A binder for this site on hexosaminidase must cover exposed aliphatic and aromatic side chains while accommodating the polar and charged groups around them. The binder here is a nanobody of 112 residues. All structures and effects on binding come from computational prediction, not from laboratory measurement.

Target sequence: MINTVPQIVPQPKSVNFMGRWFSFDGFSNMPCFLVRTFSIPKGSWTIEKVEKQGCGISIEEGKVKIWGNSNIAYATIIQLLMQKKDALPEIVIEESFRFSFRGYHLDIARGGVPTVSTFKDILNWLFLLKYNYFAIYLEDLFP

Starting nanobody: EVQLVESGGGLVQAGGSLRLSCVASGIDISNHVLAWYRQPPGNERDWVATIAGTLPLYADSVKGRFTVSRDNAKNTLYLQMNSLEPEDTATYYCWDLPHNIWGQGTLVTVSS

In silico complex, binder last:
């Protein structure tokens, strides 16, 4: 097992990495739209929503517990999945998000209008990176 | 003008390694969401890897073999490709999300 320290963006309030990564075969109960969007395999791992203050996740072998904002928790799980092949870390993450604004601006005036496929990719990246505001920048259309 | 220019492609034997570079001019790509895509011959463009801040993300087919990184001082995005397979043969493009700008591509050919 490679003991690479997991990366999470934006930086969480706390990260407690136990030093190991588990083999991952997929989730049995991840929401279908996330499975399709991010090509998450179906497998034996489960996600359990628990009551706990704040927002975060904890991962033990075969199970991920999530609390607080489910979209933020799912984004964190998927960030971890996309860093390392078929593996999830033993970890506890407490997120810092509460009432935060996190926006992204797309400048199509210089780079041109994205195709539908590219635009879908942009939106998926914004979800995964925990942006909650998206603006399309055009050149000034008013004098 | 704003440009992304890929380099480092070439012919390599299966099991070999290549390092691709994408140099940006006309914009500062520090802290941008940047990605590598590839287009195999006769196929559609596929996502390969993305870097956002310090977070690297990989398509399943390249995880453990490819490493995406950037050097903000050189305004450059990198893709280190190890353990190359014939299926990795493609034209590789870099992409800057904030400006939706693509480079012209660099061809990678992996022979058996």

Numbering runs sequentially along each chain and follows no antibody scheme. Initially, binder Trp47, Thr50, Leu57, Trp95 and Leu97 gather around the target's helical Trp125. CDR2 also reaches target Gln7, Val9 and Met82, while CDR3 extends toward Tyr104 and Pro114. Each variant is compared with the baseline, the best design so far.

With p.Thr54Gln/p.Leu57Arg in place, the binder is predicted to bind far worse. Originally, Thr54 hydrogen-bonds to target Gln7, and Leu57 rests against Gln79, Met82 and Trp125. The variant has no reliable modelled position. A charge on this largely nonpolar patch is a plausible cause, but the two replacements cannot be separated.

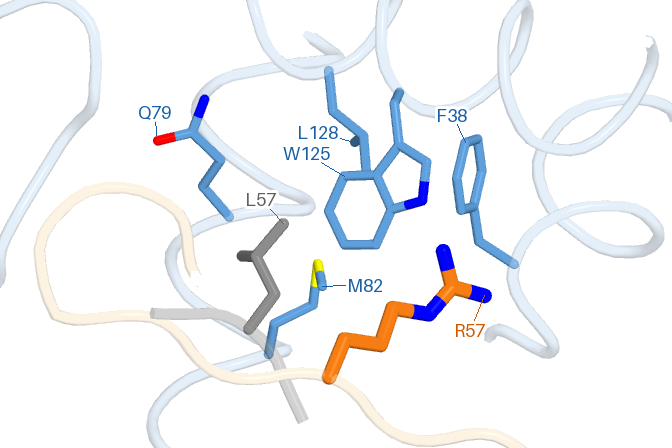
Replacement p.Leu57Arg near target Gln79, Met82 and Trp125, with the old side chain gray, the new one orange and target residues blue. Only one of the repeated predictions is pictured each time, with dashes for its possible hydrogen bonds; some don't hold up in repeat predictions, and the text doesn't count them.

Carrying p.Leu55Phe, the binder is impaired in predicted binding. The CDR2 phenylalanine meets the same target residues as leucine: Gln7, Val9, Gln79 and Gln83. Some packing is gained elsewhere, but binder Tyr58 and Lys63 lose their hydrogen bonds to the backbone of target Met82 and Leu81. The ring may shift the binder away from these anchors.

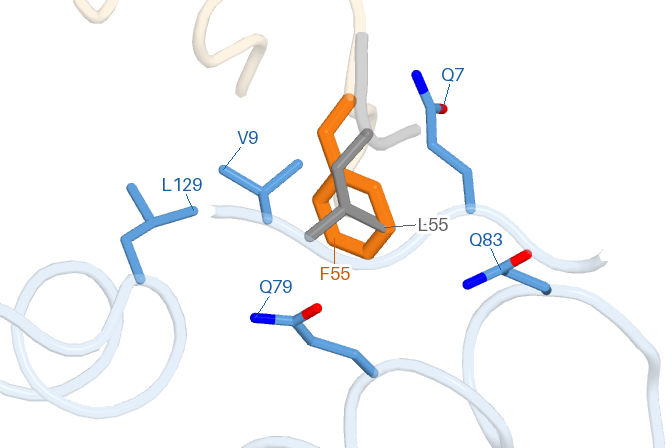
Replacement p.Leu55Phe with target Gln7, Val9, Gln79 and Gln83.

Following p.Leu57Trp, the modelled complex is less stable. Tryptophan keeps target Met82 and Trp125 but exchanges Gln79 for Leu128. Despite new contacts from CDR3, the same two hydrogen bonds disappear, suggesting that extra bulk is again poorly accommodated.

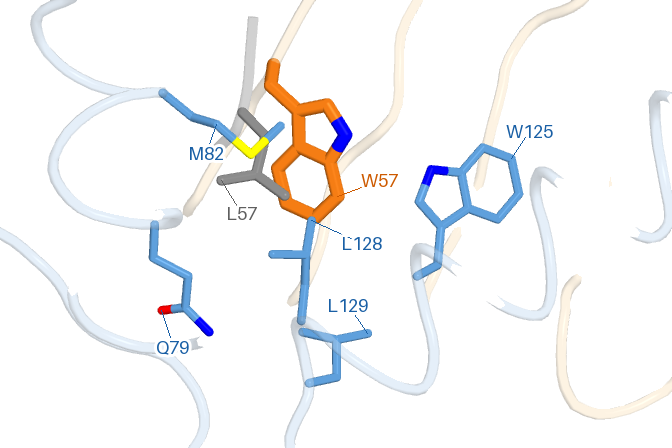
Replacement p.Leu57Trp with target Met82, Trp125 and Leu128.

Relative to the baseline, p.Leu55Tyr is predicted to be a much weaker binder. Leucine's fit against target Gln7, Val9, Gln79 and Gln83 gives way to an uncertain binding arrangement. Together with the phenylalanine result, this suggests that aromatic rings fit badly here.

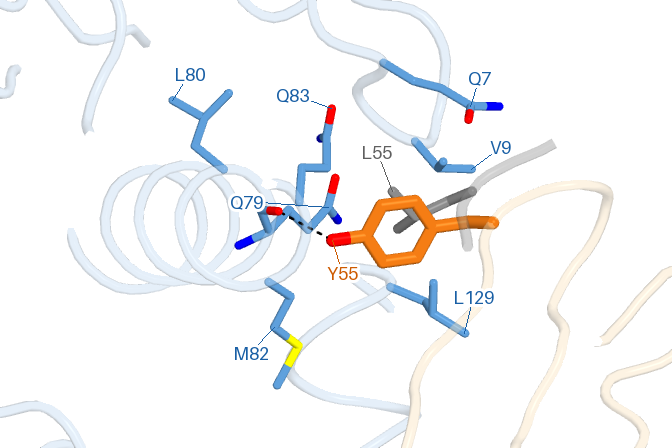
Replacement p.Leu55Tyr with target Gln7, Val9, Gln79 and Gln83.

The p.Gly53Glu/p.Thr54Glu variant is expected to bind better and becomes the baseline. Gly53 has no consistent target contact, whereas Glu53 lies against Val9 and forms a salt bridge with Arg102 on a target strand. Glu54 gives up threonine's hydrogen bond and only grazes Gln7. The new charge pair is the likeliest explanation, although neither replacement is tested alone.

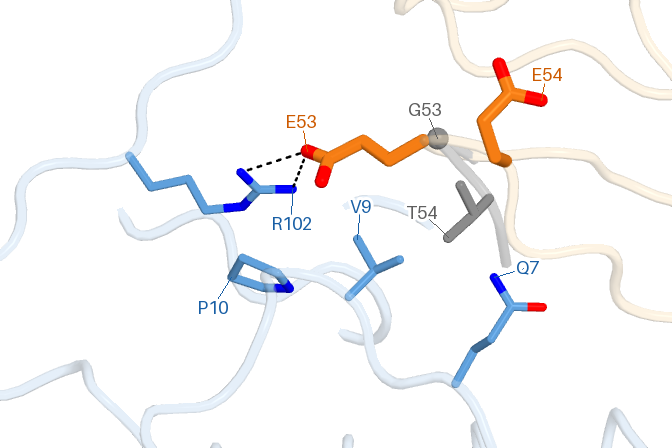
Replacements p.Gly53Glu/p.Thr54Glu with target Gln7, Val9 and Arg102.

The pair p.Ala52Trp/p.Pro56Leu pushes computed binding sharply downward. In the baseline, Ala52 sits against target Leu129, and Pro56 brushes Gln7 and Gln83. The variant cannot be placed with confidence. Crowding by tryptophan or loss of proline's constraint on CDR2 could each be responsible.

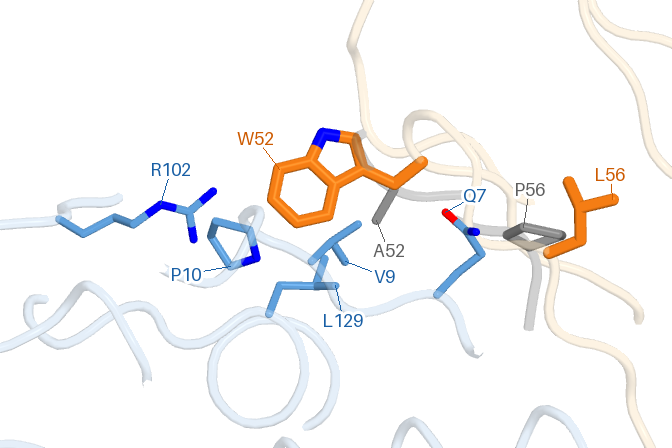
Replacements p.Ala52Trp/p.Pro56Leu with target Gln7, Val9 and Leu129.

With p.Ile27Thr/p.Asn100Asp in place, the binder is predicted to bind worse. In CDR1, a marginal contact with target Arg110 fades. In CDR3, Asp100 retains Pro114 and adds Ile122 but lacks asparagine's hydrogen bond to the Gly112 backbone. Aspartate has no amide donor, which may matter, though the effect cannot be assigned to either replacement.

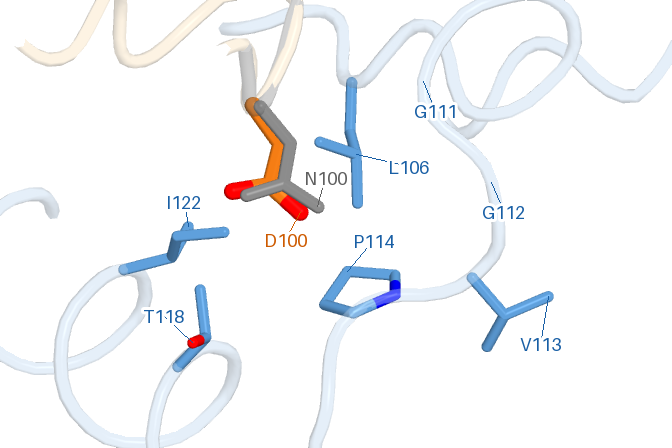
Replacement p.Asn100Asp with target Gly112, Pro114 and Ile122.

Carrying p.Leu97Tyr, the binder is severely impaired in predicted binding. Leucine touches target Tyr104, Ile122 and Trp125. Tyrosine keeps the first two and hydrogen-bonds to the Ile122 backbone, but loses Trp125. A rigid, polar-tipped ring may suit this hydrophobic space poorly, even with an added bond.

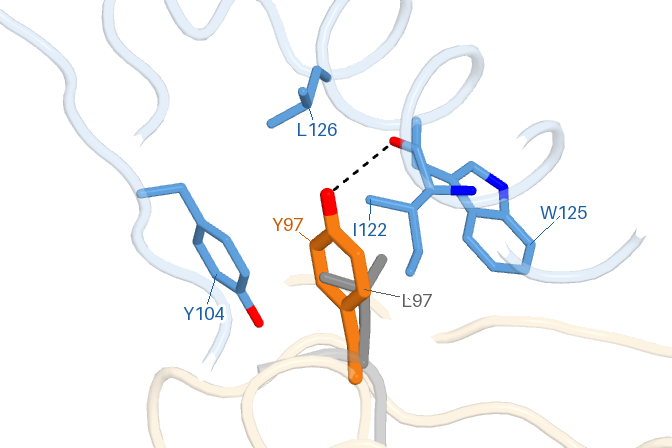
Replacement p.Leu97Tyr with target Tyr104, Ile122 and Trp125.

Following p.Asn100Lys, the modelled complex is far less stable. Asparagine bonds to the target Gly112 backbone and leans on Pro114, whereas the lysine variant yields no dependable arrangement. A long, charged side chain may be hard to house beside this loop.

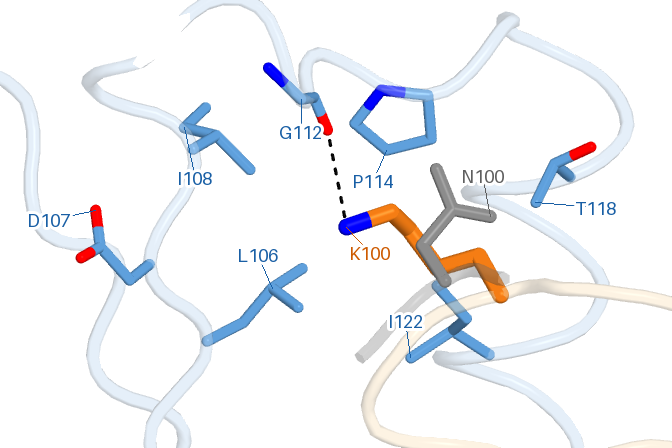
Replacement p.Asn100Lys with target Gly112 and Pro114.

As a variant of the updated baseline, p.Leu57Trp is again a weaker predicted binder. Tryptophan now keeps all of leucine's partners and adds target Val9, while binder Asp60 gains a salt bridge with Lys85. However, Tyr58 loses its backbone bond to target Met82, Lys63 switches its bond from Leu81 to Met82, and Leu55 leaves Gln83. Added contacts apparently do not repay this rearrangement.

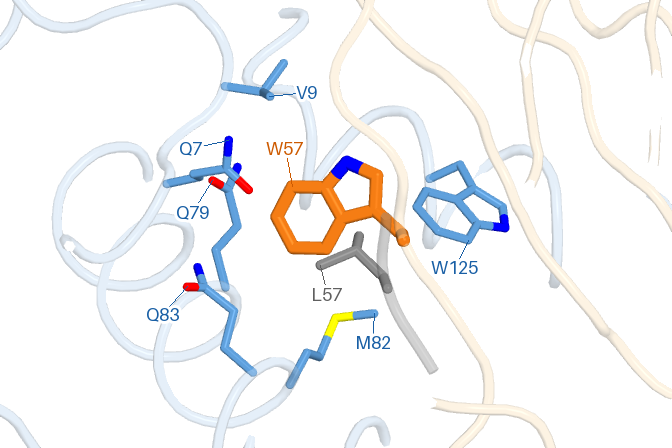
Replacement p.Leu57Trp with target Val9, Gln79, Met82 and Trp125.

The p.Leu97Met variant is expected to bind better and is carried forward. Methionine preserves the packing against target Tyr104, Ile122 and Trp125, and its backbone gains a hydrogen bond to Tyr104. Unlike tyrosine, this flexible nonpolar chain may let CDR3 settle without giving up Trp125.

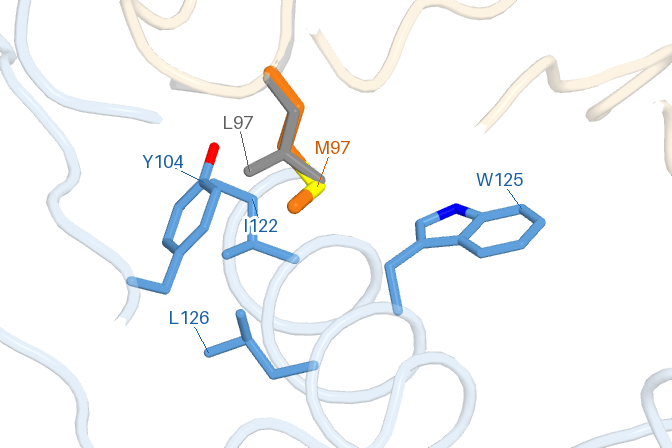
Replacement p.Leu97Met with target Tyr104, Ile122 and Trp125.

The replacement p.Leu57Met leaves computed binding about where it is, and the baseline stands. Methionine holds target Met82 and Trp125 but releases Gln79, which binder Leu55 picks up. A nonpolar chain of similar size seems sufficient.

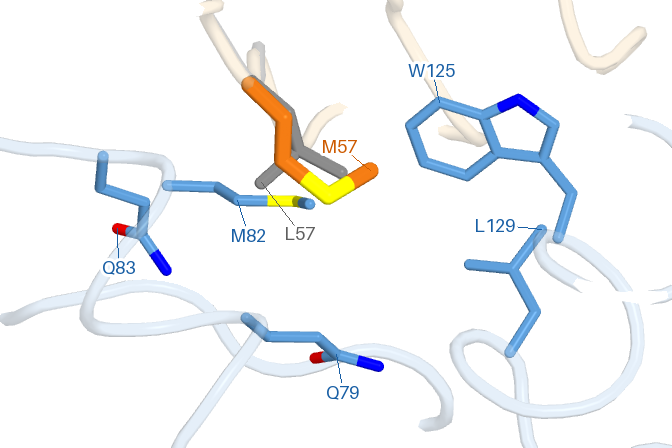
Replacement p.Leu57Met with target Gln79, Met82 and Trp125.

With p.Leu57Lys in place, the binder is predicted to bind far worse. No credible placement emerges to succeed leucine's packing on target Gln79, Met82 and Trp125. Since similarly flexible methionine is tolerated, the cost probably lies in burying a charge, consistent with the earlier arginine-containing variant.

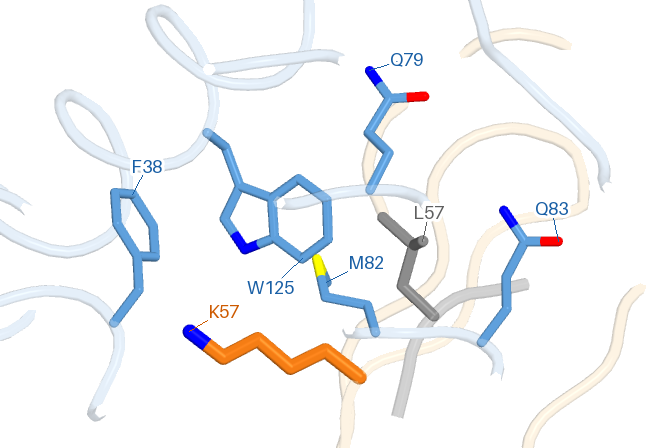
Replacement p.Leu57Lys with target Gln79, Met82 and Trp125.

Carrying p.Glu54His, the binder is essentially unchanged in predicted binding, so Glu54 stays. Where glutamate skims target Gln7, histidine packs against it and hydrogen-bonds to both Gln7 and the Ile8 backbone. These additions bring no evident benefit, which the contacts do not explain. The result does suggest that the earlier gain depends little on an acid at position 54.

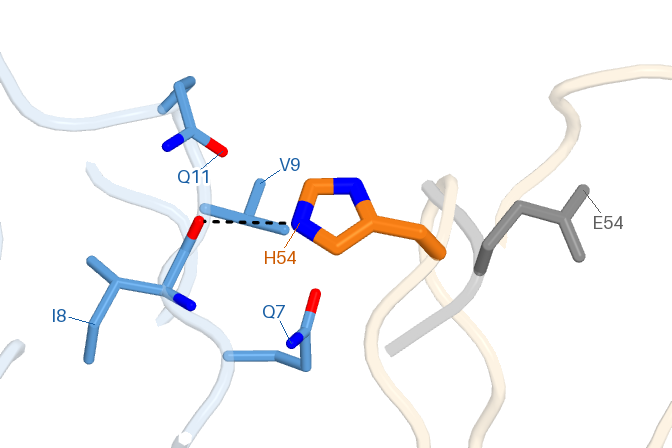
Replacement p.Glu54His with target Gln7 and Ile8.

Following p.Pro98Gln, the modelled complex is more stable, and this variant becomes the baseline. Proline packs against target Tyr104 and makes a backbone bond with Asp107; glutamine instead hydrogen-bonds to Tyr131. Binder Met97 trades Ile122 for Tyr131, and Tyr37 gains a hydrogen bond to target Trp125, while Trp95 and His99 lose Thr118 and Asp107, respectively. Removing proline's constraint may allow CDR3 to reseat more favorably.

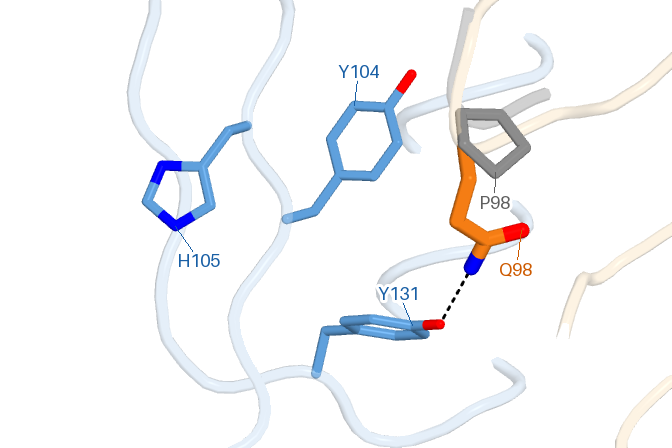
Replacement p.Pro98Gln with target Tyr104 and Tyr131.

As a variant of this baseline, p.Leu57Met is predicted to be about equally effective and is not retained. Methionine keeps target Met82 and Trp125 but drops Gln79 and Gln83, while binder Trp95 regains Thr118. The two hydrophobic partners appear to matter most at position 57.

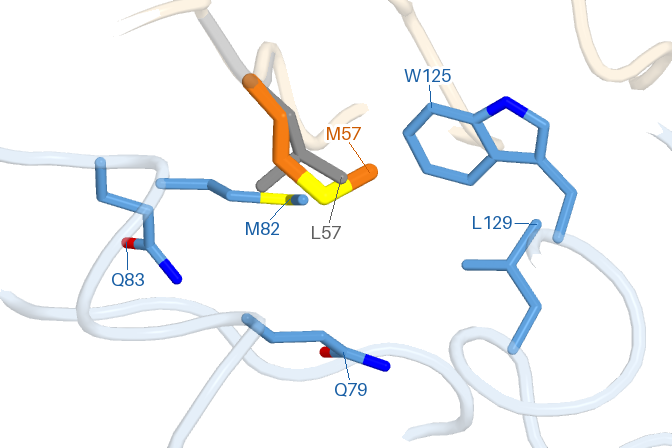
Replacement p.Leu57Met with target Gln79, Met82, Gln83 and Trp125.

The best design overall carries p.Gly53Glu/p.Thr54Glu/p.Leu97Met/p.Pro98Gln. It is predicted to bind far better than the starting nanobody, and its interface is modelled with confidence.

Final sequence: EVQLVESGGGLVQAGGSLRLSCVASGIDISNHVLAWYRQPPGNERDWVATIAEELPLYADSVKGRFTVSRDNAKNTLYLQMNSLEPEDTATYYCWDMQHNIWGQGTLVTVSS

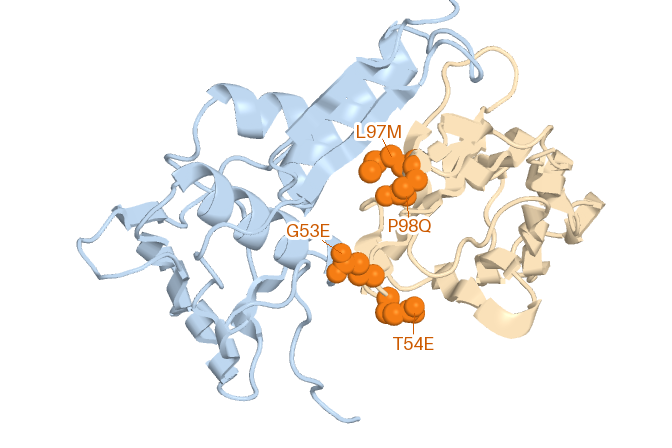
The final complex, with the target pale blue, the binder pale orange and side chains that differ from the start as orange spheres.

The predictions favor a closely fitted, largely nonpolar cover over target Trp125 and Met82, supplied by binder Trp47, Thr50, Leu57, Trp95 and Met97. Position 57 suits leucine or methionine, position 55 prefers leucine to an aromatic ring, and position 97 does best with methionine among the residues tried. Around this core, the favored design pairs binder Glu53 with target Arg102 and Gln98 with Tyr131, while position 54 accepts glutamate or histidine. Binder Tyr58 and Lys63 hold the target backbone at Met82 and Leu81, and framework Arg45 forms a salt bridge with Asp121, although these positions are never varied.

The predictions disfavor aromatic replacements at binder positions 55, 57 and 97, and lysine at 57 or 100. Ala52, Pro56 and Asn100 are best retained on present evidence, though the first two are changed only together. Additional contacts are not expected to help when they come at the expense of Trp125 packing or the backbone hydrogen bonds near Met82.